# Redesigning a Minibinder Against an SRPBCC Family Protein

The target is an SRPBCC family protein from Thermomonas.

Target sequence: MANRNWVLAGMLVALPAIAEDVAFEGHTLEVDASREARPIMGMRGTRYSIPGSASQIVGRVQYCAAQQPAAITIESVDAEAGRLVAGSRAAYRQKGRRSVRARMTVETGEGNFLVVFTDLATASADTGGFAPLIQQDGAGWESALEAVIGIEQPLLDCMFR

Starting binder, 63 residues: EIIYLSLDRRIGATKEQLRDPEFLRAVAREALAPLVAAGYEIQTVRAYRRDDGTYRFYYRLKR

Every structure described here is a computer model, and every verdict on binding is likewise computed from a model of the interface, not measured in a laboratory.

## R46N and Y48F

What happens when two neighbors on the binder's strand 2 change together? The incumbent, meaning the best design so far, is the starting binder. Its Arg46 packs against the target's Asp157 and forms a salt bridge with it. Its Tyr48 packs on the target's Tyr48, Leu156, Asp157 and Phe160, and hydrogen-bonds to Gln153 and Asp157. The swaps are R46N, which removes a positive charge, and Y48F, which removes only a hydroxyl.

The mutant is predicted to bind far worse, so the incumbent stays. The model no longer settles on a definite placement for the binder, so no new contacts can be read. Losing the charge opposite Asp157 and the hydroxyl beside two polar partners probably both hurt, but the pair cannot be separated here.

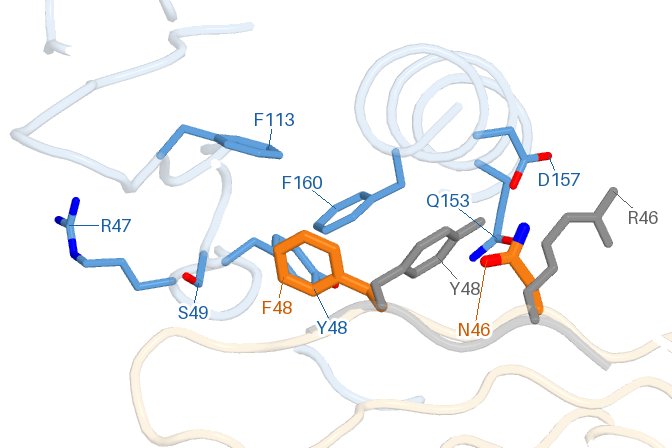
With the old side chains in gray, the new ones in orange and the target in blue, R46N and Y48F are laid onto the earlier pose near Gln153, Asp157 and Phe160. Throughout, dashed lines are the polar contacts of just the one model drawn; the text counts only contacts that most of the models share.

## S6Y and R50W

Can two polar positions take large aromatic rings? The binder's Ser6, on strand 1, hydrogen-bonds through its side chain to the backbone of the target's Gly26. Arg50, on strand 2, hydrogen-bonds to the target's Thr46 and packs on Thr46 and Tyr48. The swaps are S6Y and R50W.

This mutant comes out far behind in the prediction, and the incumbent is unchanged. Neither new ring has a trustworthy position in the model. A likely reason is size: both rings are bulky, and Ser6 in particular is a small residue at a close contact. Which swap does more harm is unknown.

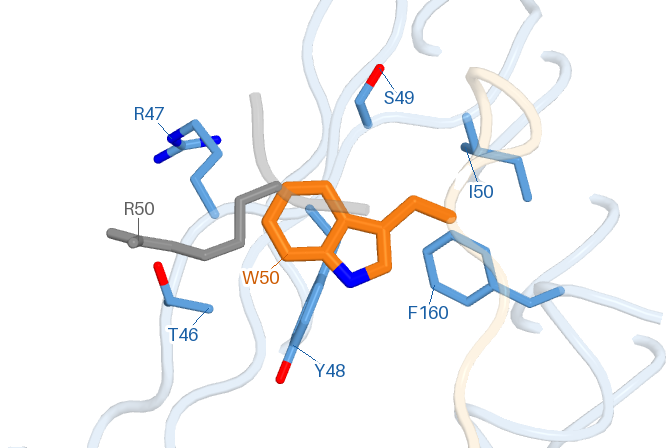
R50W is laid onto the earlier pose, with the target's Thr46, Arg47, Tyr48 and Ser49 among the residues drawn.

## Y58H

Does a smaller aromatic ring serve at position 58? The binder's Tyr58, on strand 3, packs on the target's His27 and Gln153 and hydrogen-bonds to the target's Tyr48. The single swap is Y58H.

It is computed to be strongly unfavorable, and the incumbent holds. Here the model does show new contacts: His58 hydrogen-bonds to the target's Gln153, but its packing and its bond to the target's Tyr48 are gone. The binder's own Tyr48 also loses its hydrogen bond to Gln153. Histidine is smaller than tyrosine and has no hydroxyl, so it probably cannot replace both kinds of contact at once.

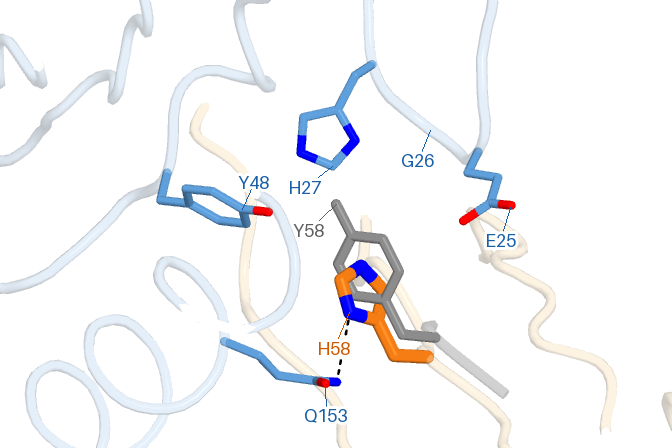
Y58H is shown beside the target's Glu25, Gly26, His27, Tyr48 and Gln153.

## I2P and L24V

Do residues that never touch the target matter? The binder's Ile2, on strand 1, and Leu24, on helix 2, have no steady contact with it. The swaps are I2P and L24V.

The prediction is a large loss, and the incumbent remains. The binder's placement becomes uncertain, although no direct contact was removed. Contacts therefore cannot explain the result. One plausible cause is the proline, which lacks the backbone N–H that strands use for pairing, but L24V came with it and cannot be cleared.

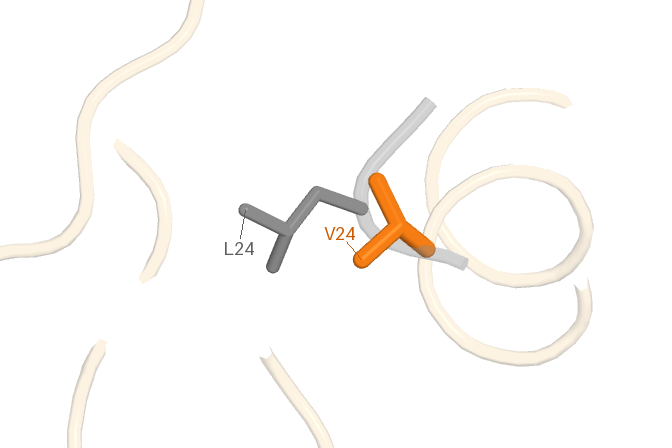
L24V is laid onto the earlier pose, where no target residue is close enough to be drawn.

## Y48M and R56H

Can a flexible, nonpolar side chain stand in for the binder's Tyr48 while Arg56 changes too? Tyr48 has the broad packing and two hydrogen bonds already described. Arg56, on strand 3, hydrogen-bonds through its side chain to the backbone of the target's Gly26 and packs on Gly26 and Thr46. The swaps are Y48M and R56H.

Together they are predicted to impair binding severely, so the incumbent is kept. The modelled interface is too uncertain to give new contacts. Methionine has neither an aromatic ring nor a hydroxyl, and histidine is shorter than arginine, so either swap could be costly.

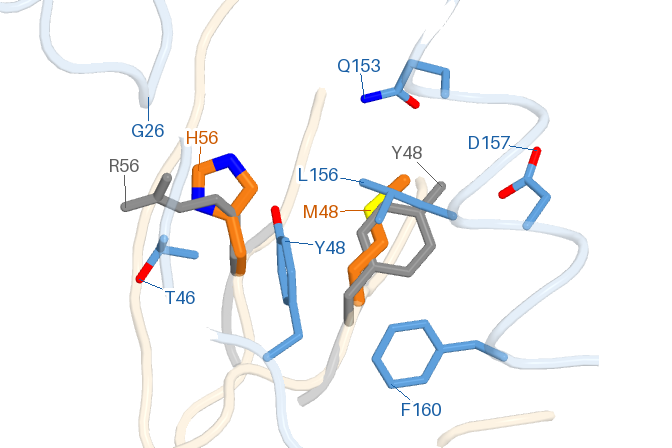
Y48M and R56H are laid onto the earlier pose, with Gly26, Thr46, Gln153, Asp157 and Phe160 among the target residues drawn.

## Y48H

What if position 48 changes alone and keeps an aromatic ring? The swap is Y48H, again replacing the tyrosine that packs on the target's Tyr48, Leu156, Asp157 and Phe160.

The mutant is predicted to bind far worse, and the incumbent stands. No reliable placement emerges for His48. Because nothing else changed, this loss belongs to position 48. A polar, smaller ring without tyrosine's hydroxyl is probably a poor match for a site that is partly greasy and partly polar.

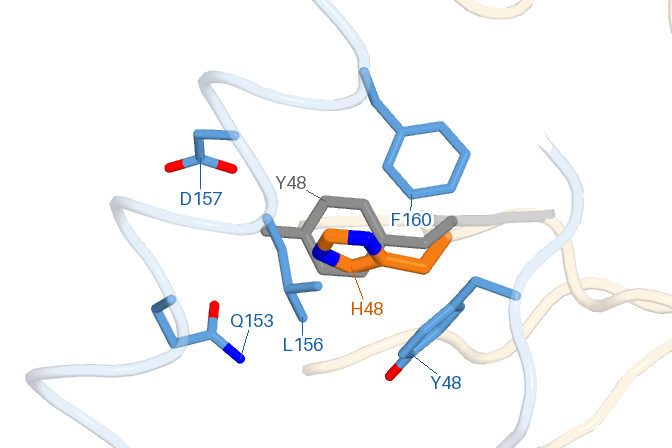
Y48H is laid onto the earlier pose near the target's Tyr48, Gln153, Leu156, Asp157 and Phe160.

## R49Y and R50N

How much do the two adjacent arginines on strand 2 contribute? The binder's Arg49 shares a backbone-to-backbone hydrogen bond with the target's Ser49 and packs on it. Arg50 bonds to the target's Thr46 and packs on Thr46 and Tyr48. The swaps are R49Y and R50N.

The pair falls far behind in the prediction, leaving the incumbent in place. The model gives no dependable contacts for either new residue. Asparagine is much shorter than arginine and may not reach what Arg50 reaches, though R49Y may share the blame.

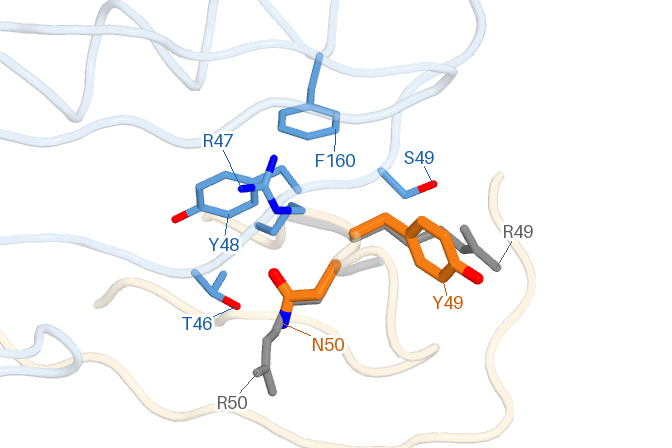
R49Y and R50N are shown near the target's Thr46, Arg47, Tyr48, Ser49 and Phe160.

## R50N and D51G

Does the end of strand 2 tolerate smaller residues? Arg50 has the contacts just described. The binder's Asp51, in the loop that follows, forms a backbone-to-backbone hydrogen bond with the target's Arg47 and packs on it. The swaps are R50N and D51G.

Binding is predicted to be greatly impaired, and the incumbent is retained. Again the binder has no settled position. Glycine has no side chain to pack with and makes a loop more flexible, while R50N shortens its neighbor. Either could contribute.

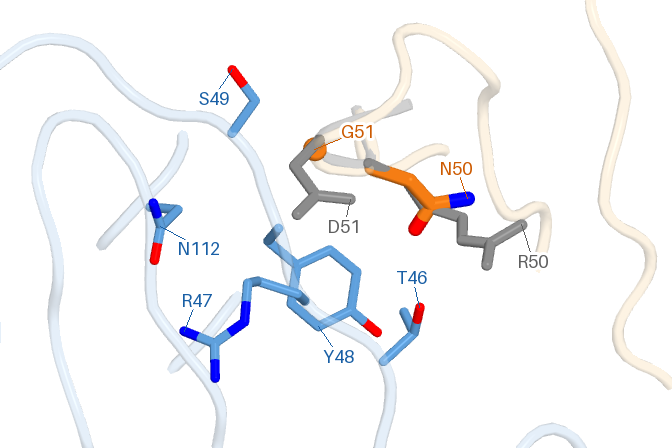
R50N and D51G are laid onto the earlier pose near the target's Thr46, Arg47, Tyr48, Ser49 and Asn112.

## Y4F and R19A

What follows from removing a hydroxyl at the interface and a charge away from it? The binder's Tyr4, on strand 1, makes only marginal contact with the target's Glu25 and Glu146. Arg19, on helix 1, has no steady contact. The swaps are Y4F and R19A.

This mutant is predicted to bind better, and it becomes the incumbent. Phe4 now packs on Glu25, while Ala19 still touches nothing. Elsewhere, Arg50 loses its packing on the target's Tyr48, and Tyr58 loses its packing on Gln153. With contacts both gained and lost, the model does not clearly explain the gain or say which swap earns it.

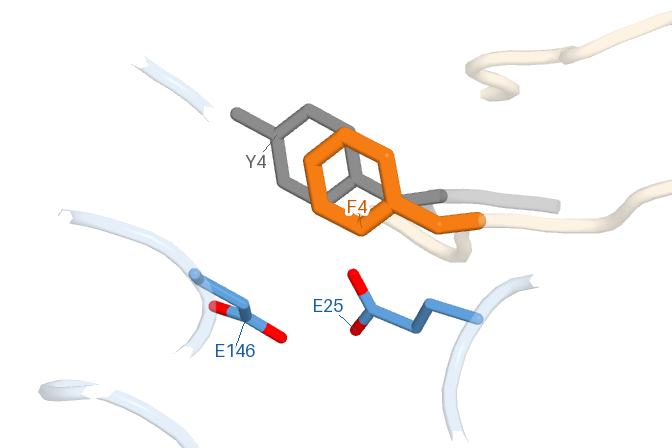
Y4F is shown beside the target's Glu25 and Glu146.

## D51M and R56E

Can the loop take a long nonpolar residue while strand 3 reverses a charge? In the new incumbent, Asp51 keeps its backbone bond to and packing on the target's Arg47. Arg56 still hydrogen-bonds to the backbone of Gly26 and packs on Thr46. The swaps are D51M and R56E.

They are computed to be highly unfavorable together, so the incumbent does not change. The modelled contacts are not reliable enough to read. The switch from positive to negative at position 56, close to the target's acidic Glu25, is a reasonable suspect, but D51M is not tested apart from it.

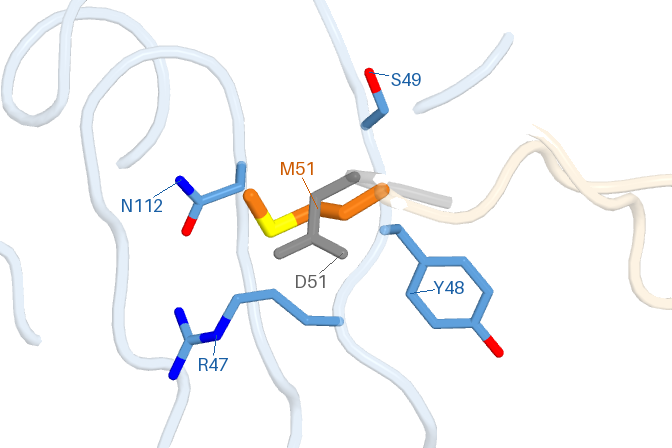
D51M is shown near the target's Arg47, Tyr48, Ser49 and Asn112.

## D51L

What does a nonpolar side chain do in that loop on its own? The swap is D51L, at the residue whose backbone bonds to the target's Arg47 and whose side chain packs there.

The mutant comes out ahead in the prediction and is the new incumbent. Leu51 keeps the backbone bond and the packing on Arg47, and adds packing on the target's Asn112. This is a single swap, so the predicted gain is its own. The likely reason is that leucine offers more nonpolar surface than charged aspartate.

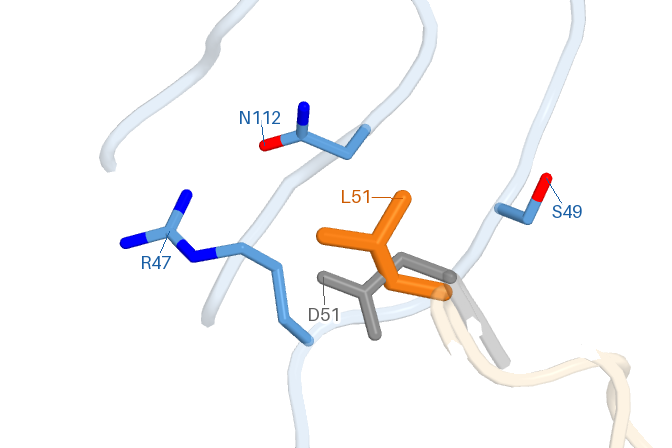
D51L is shown near the target's Arg47, Ser49 and Asn112.

## Y48T

Is a hydroxyl enough at position 48 without the ring? In this incumbent, the binder's Tyr48 packs on the target's Tyr48, Leu156 and Phe160 and hydrogen-bonds to Asp157. The swap is Y48T.

A large loss is predicted, and the incumbent is unchanged. The model cannot place Thr48 with confidence. Threonine keeps a hydroxyl but is far smaller and not aromatic, so it probably gives up most of the packing.

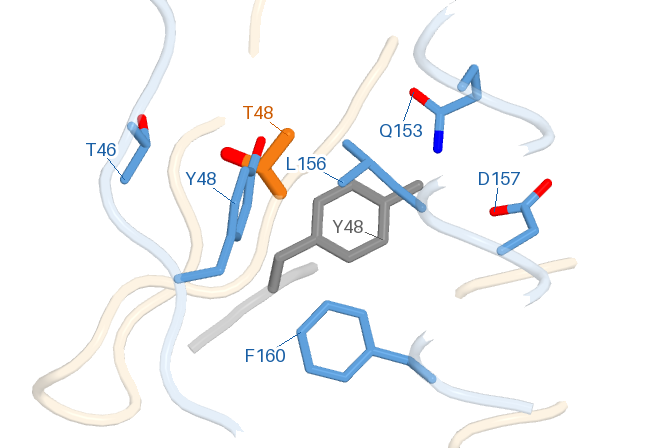
Y48T is shown near the target's Thr46, Tyr48, Gln153, Leu156, Asp157 and Phe160.

## S6Y and L51V

Can position 6 take tyrosine in this newer background, with a slimmer residue at 51? Ser6 bonds to the backbone of Gly26. Leu51 packs on the target's Arg47 and Asn112 and keeps its backbone bond to Arg47. The swaps are S6Y and L51V.

The mutant is predicted to bind worse, a plain loss but not a collapse, and the incumbent stays. Tyr6 packs on Glu25 and Gly26 but loses the hydrogen bond. Val51 keeps its hold on Arg47 and trades Asn112 for Ser49. Phe4 loses its packing on Glu25 and Glu146, perhaps because the larger Tyr6 disturbs that area. A few contacts appear elsewhere, evidently without making up the difference.

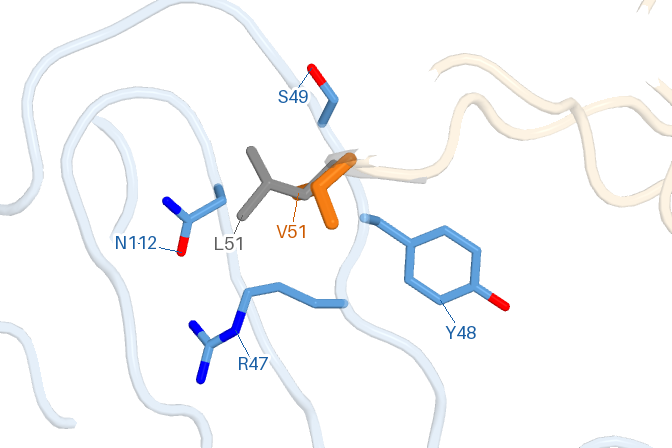
L51V is shown near the target's Arg47, Tyr48, Ser49 and Asn112.

## R49F and Y58E

What if strand 2 gains a ring while strand 3 loses one? Arg49 keeps its backbone bond to and packing on the target's Ser49. Tyr58 now packs on Gly26 and His27, and hydrogen-bonds to the backbone of Gly26 and to the target's Tyr48. The swaps are R49F and Y58E.

Binding is predicted to be far worse, and the incumbent holds. No firm contacts can be assigned. Glutamate puts a negative charge near the target's Glu25 and removes an aromatic ring, which probably hurts, though R49F may add to the damage.

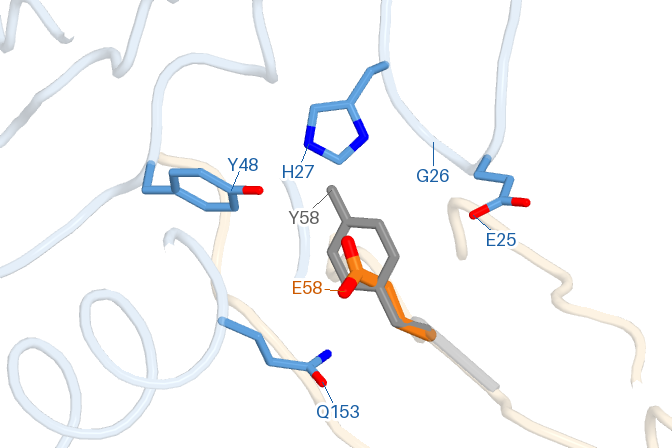
Y58E is laid onto the earlier pose near the target's Glu25, Gly26, His27, Tyr48 and Gln153.

## F4R and L51I

Does a positive charge suit position 4, and does a branched relative of leucine suit position 51? Phe4 packs on the target's Glu25 and Glu146. Leu51 packs on Arg47 and Asn112. The swaps are F4R and L51I.

The pair is predicted to improve binding, and this mutant becomes the incumbent. Arg4 keeps both packing contacts and adds a salt bridge with Glu146, while Ile51 keeps all of leucine's contacts. Opposite charges offer a natural explanation at position 4, but the two swaps are not separated.

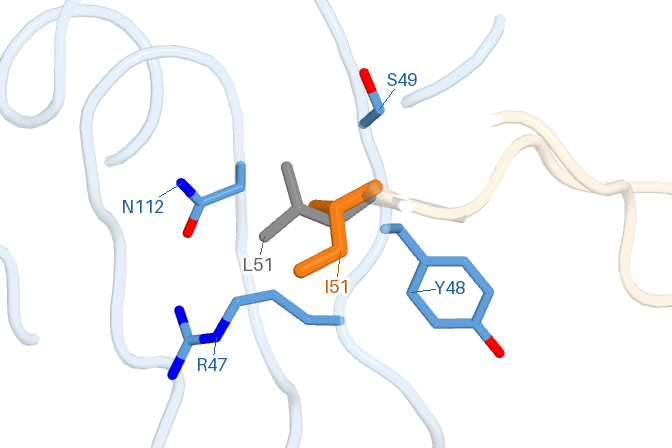
L51I is shown near the target's Arg47, Tyr48, Ser49 and Asn112.

## R56A

How much rests on Arg56 alone? It hydrogen-bonds to the backbone of Gly26 and packs on the target's Thr46. The swap is R56A.

The mutant is predicted to bind far worse, so it is not carried forward. Ala56 only grazes the target's Thr46 and Tyr48. Ser6 and Tyr58 pick up some packing, yet Arg4 loses every contact, including its salt bridge. Alanine is too small and nonpolar to replace arginine's bond, and the loss seems to spread to strand 1.

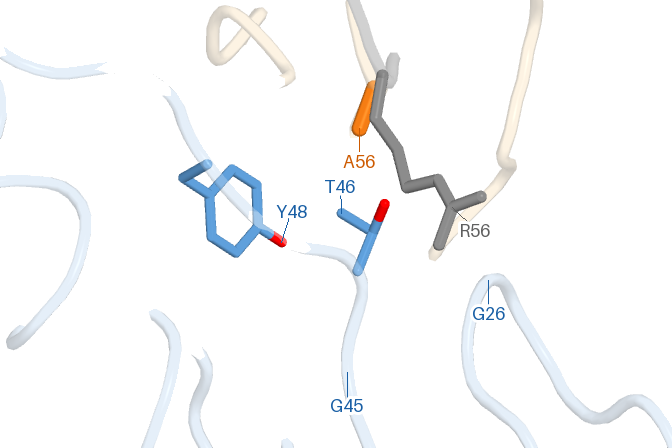
R56A is shown near the target's Gly26, Gly45, Thr46 and Tyr48.

## The Best Design

The overall best is the mutant with F4R and L51I, which also carries R19A. Relative to the starting binder, its changes are Y4R, R19A and D51I, and it is predicted to bind far better.

Best design: EIIRLSLDRRIGATKEQLADPEFLRAVAREALAPLVAAGYEIQTVRAYRRIDGTYRFYYRLKR

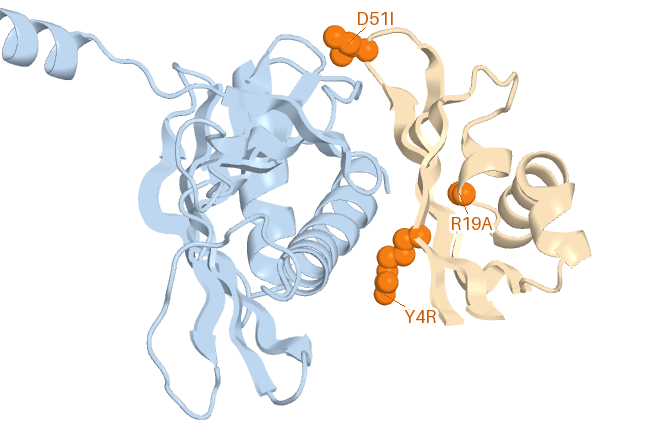
The whole final complex has the target in pale blue and the binder in pale orange, with the side chains that differ from the start as orange spheres.

## What This Target Wants From a Binder

The predictions favor keeping tyrosine at position 48, where ring and hydroxyl meet a mixed surface: histidine and threonine each fail alone, and phenylalanine and methionine fail in company. Tyrosine is also favored at 58, since histidine alone is costly.

Arginine at 56 looks essential, because even alanine alone brings a large predicted loss. Arginines at 46, 49 and 50 are best kept too, but they were changed only alongside other residues, so their separate worth is unproven. Serine at 6 is the safer choice, as tyrosine appears only in losing pairs.

Position 51 favors a nonpolar side chain. Leucine is a predicted gain by itself, and isoleucine belongs to a winning pair. Valine, methionine and glycine appear only in losing pairs, so their own effects stay open. At position 4, arginine suits the acidic neighbors Glu25 and Glu146, again with credit shared.

What to avoid is shrinking the aromatic anchors, giving up Arg56, or placing negative charge near the target's acidic patch. Residues far from the interface deserve care as well: the pair I2P and L24V touches nothing, yet is predicted to cost a great deal.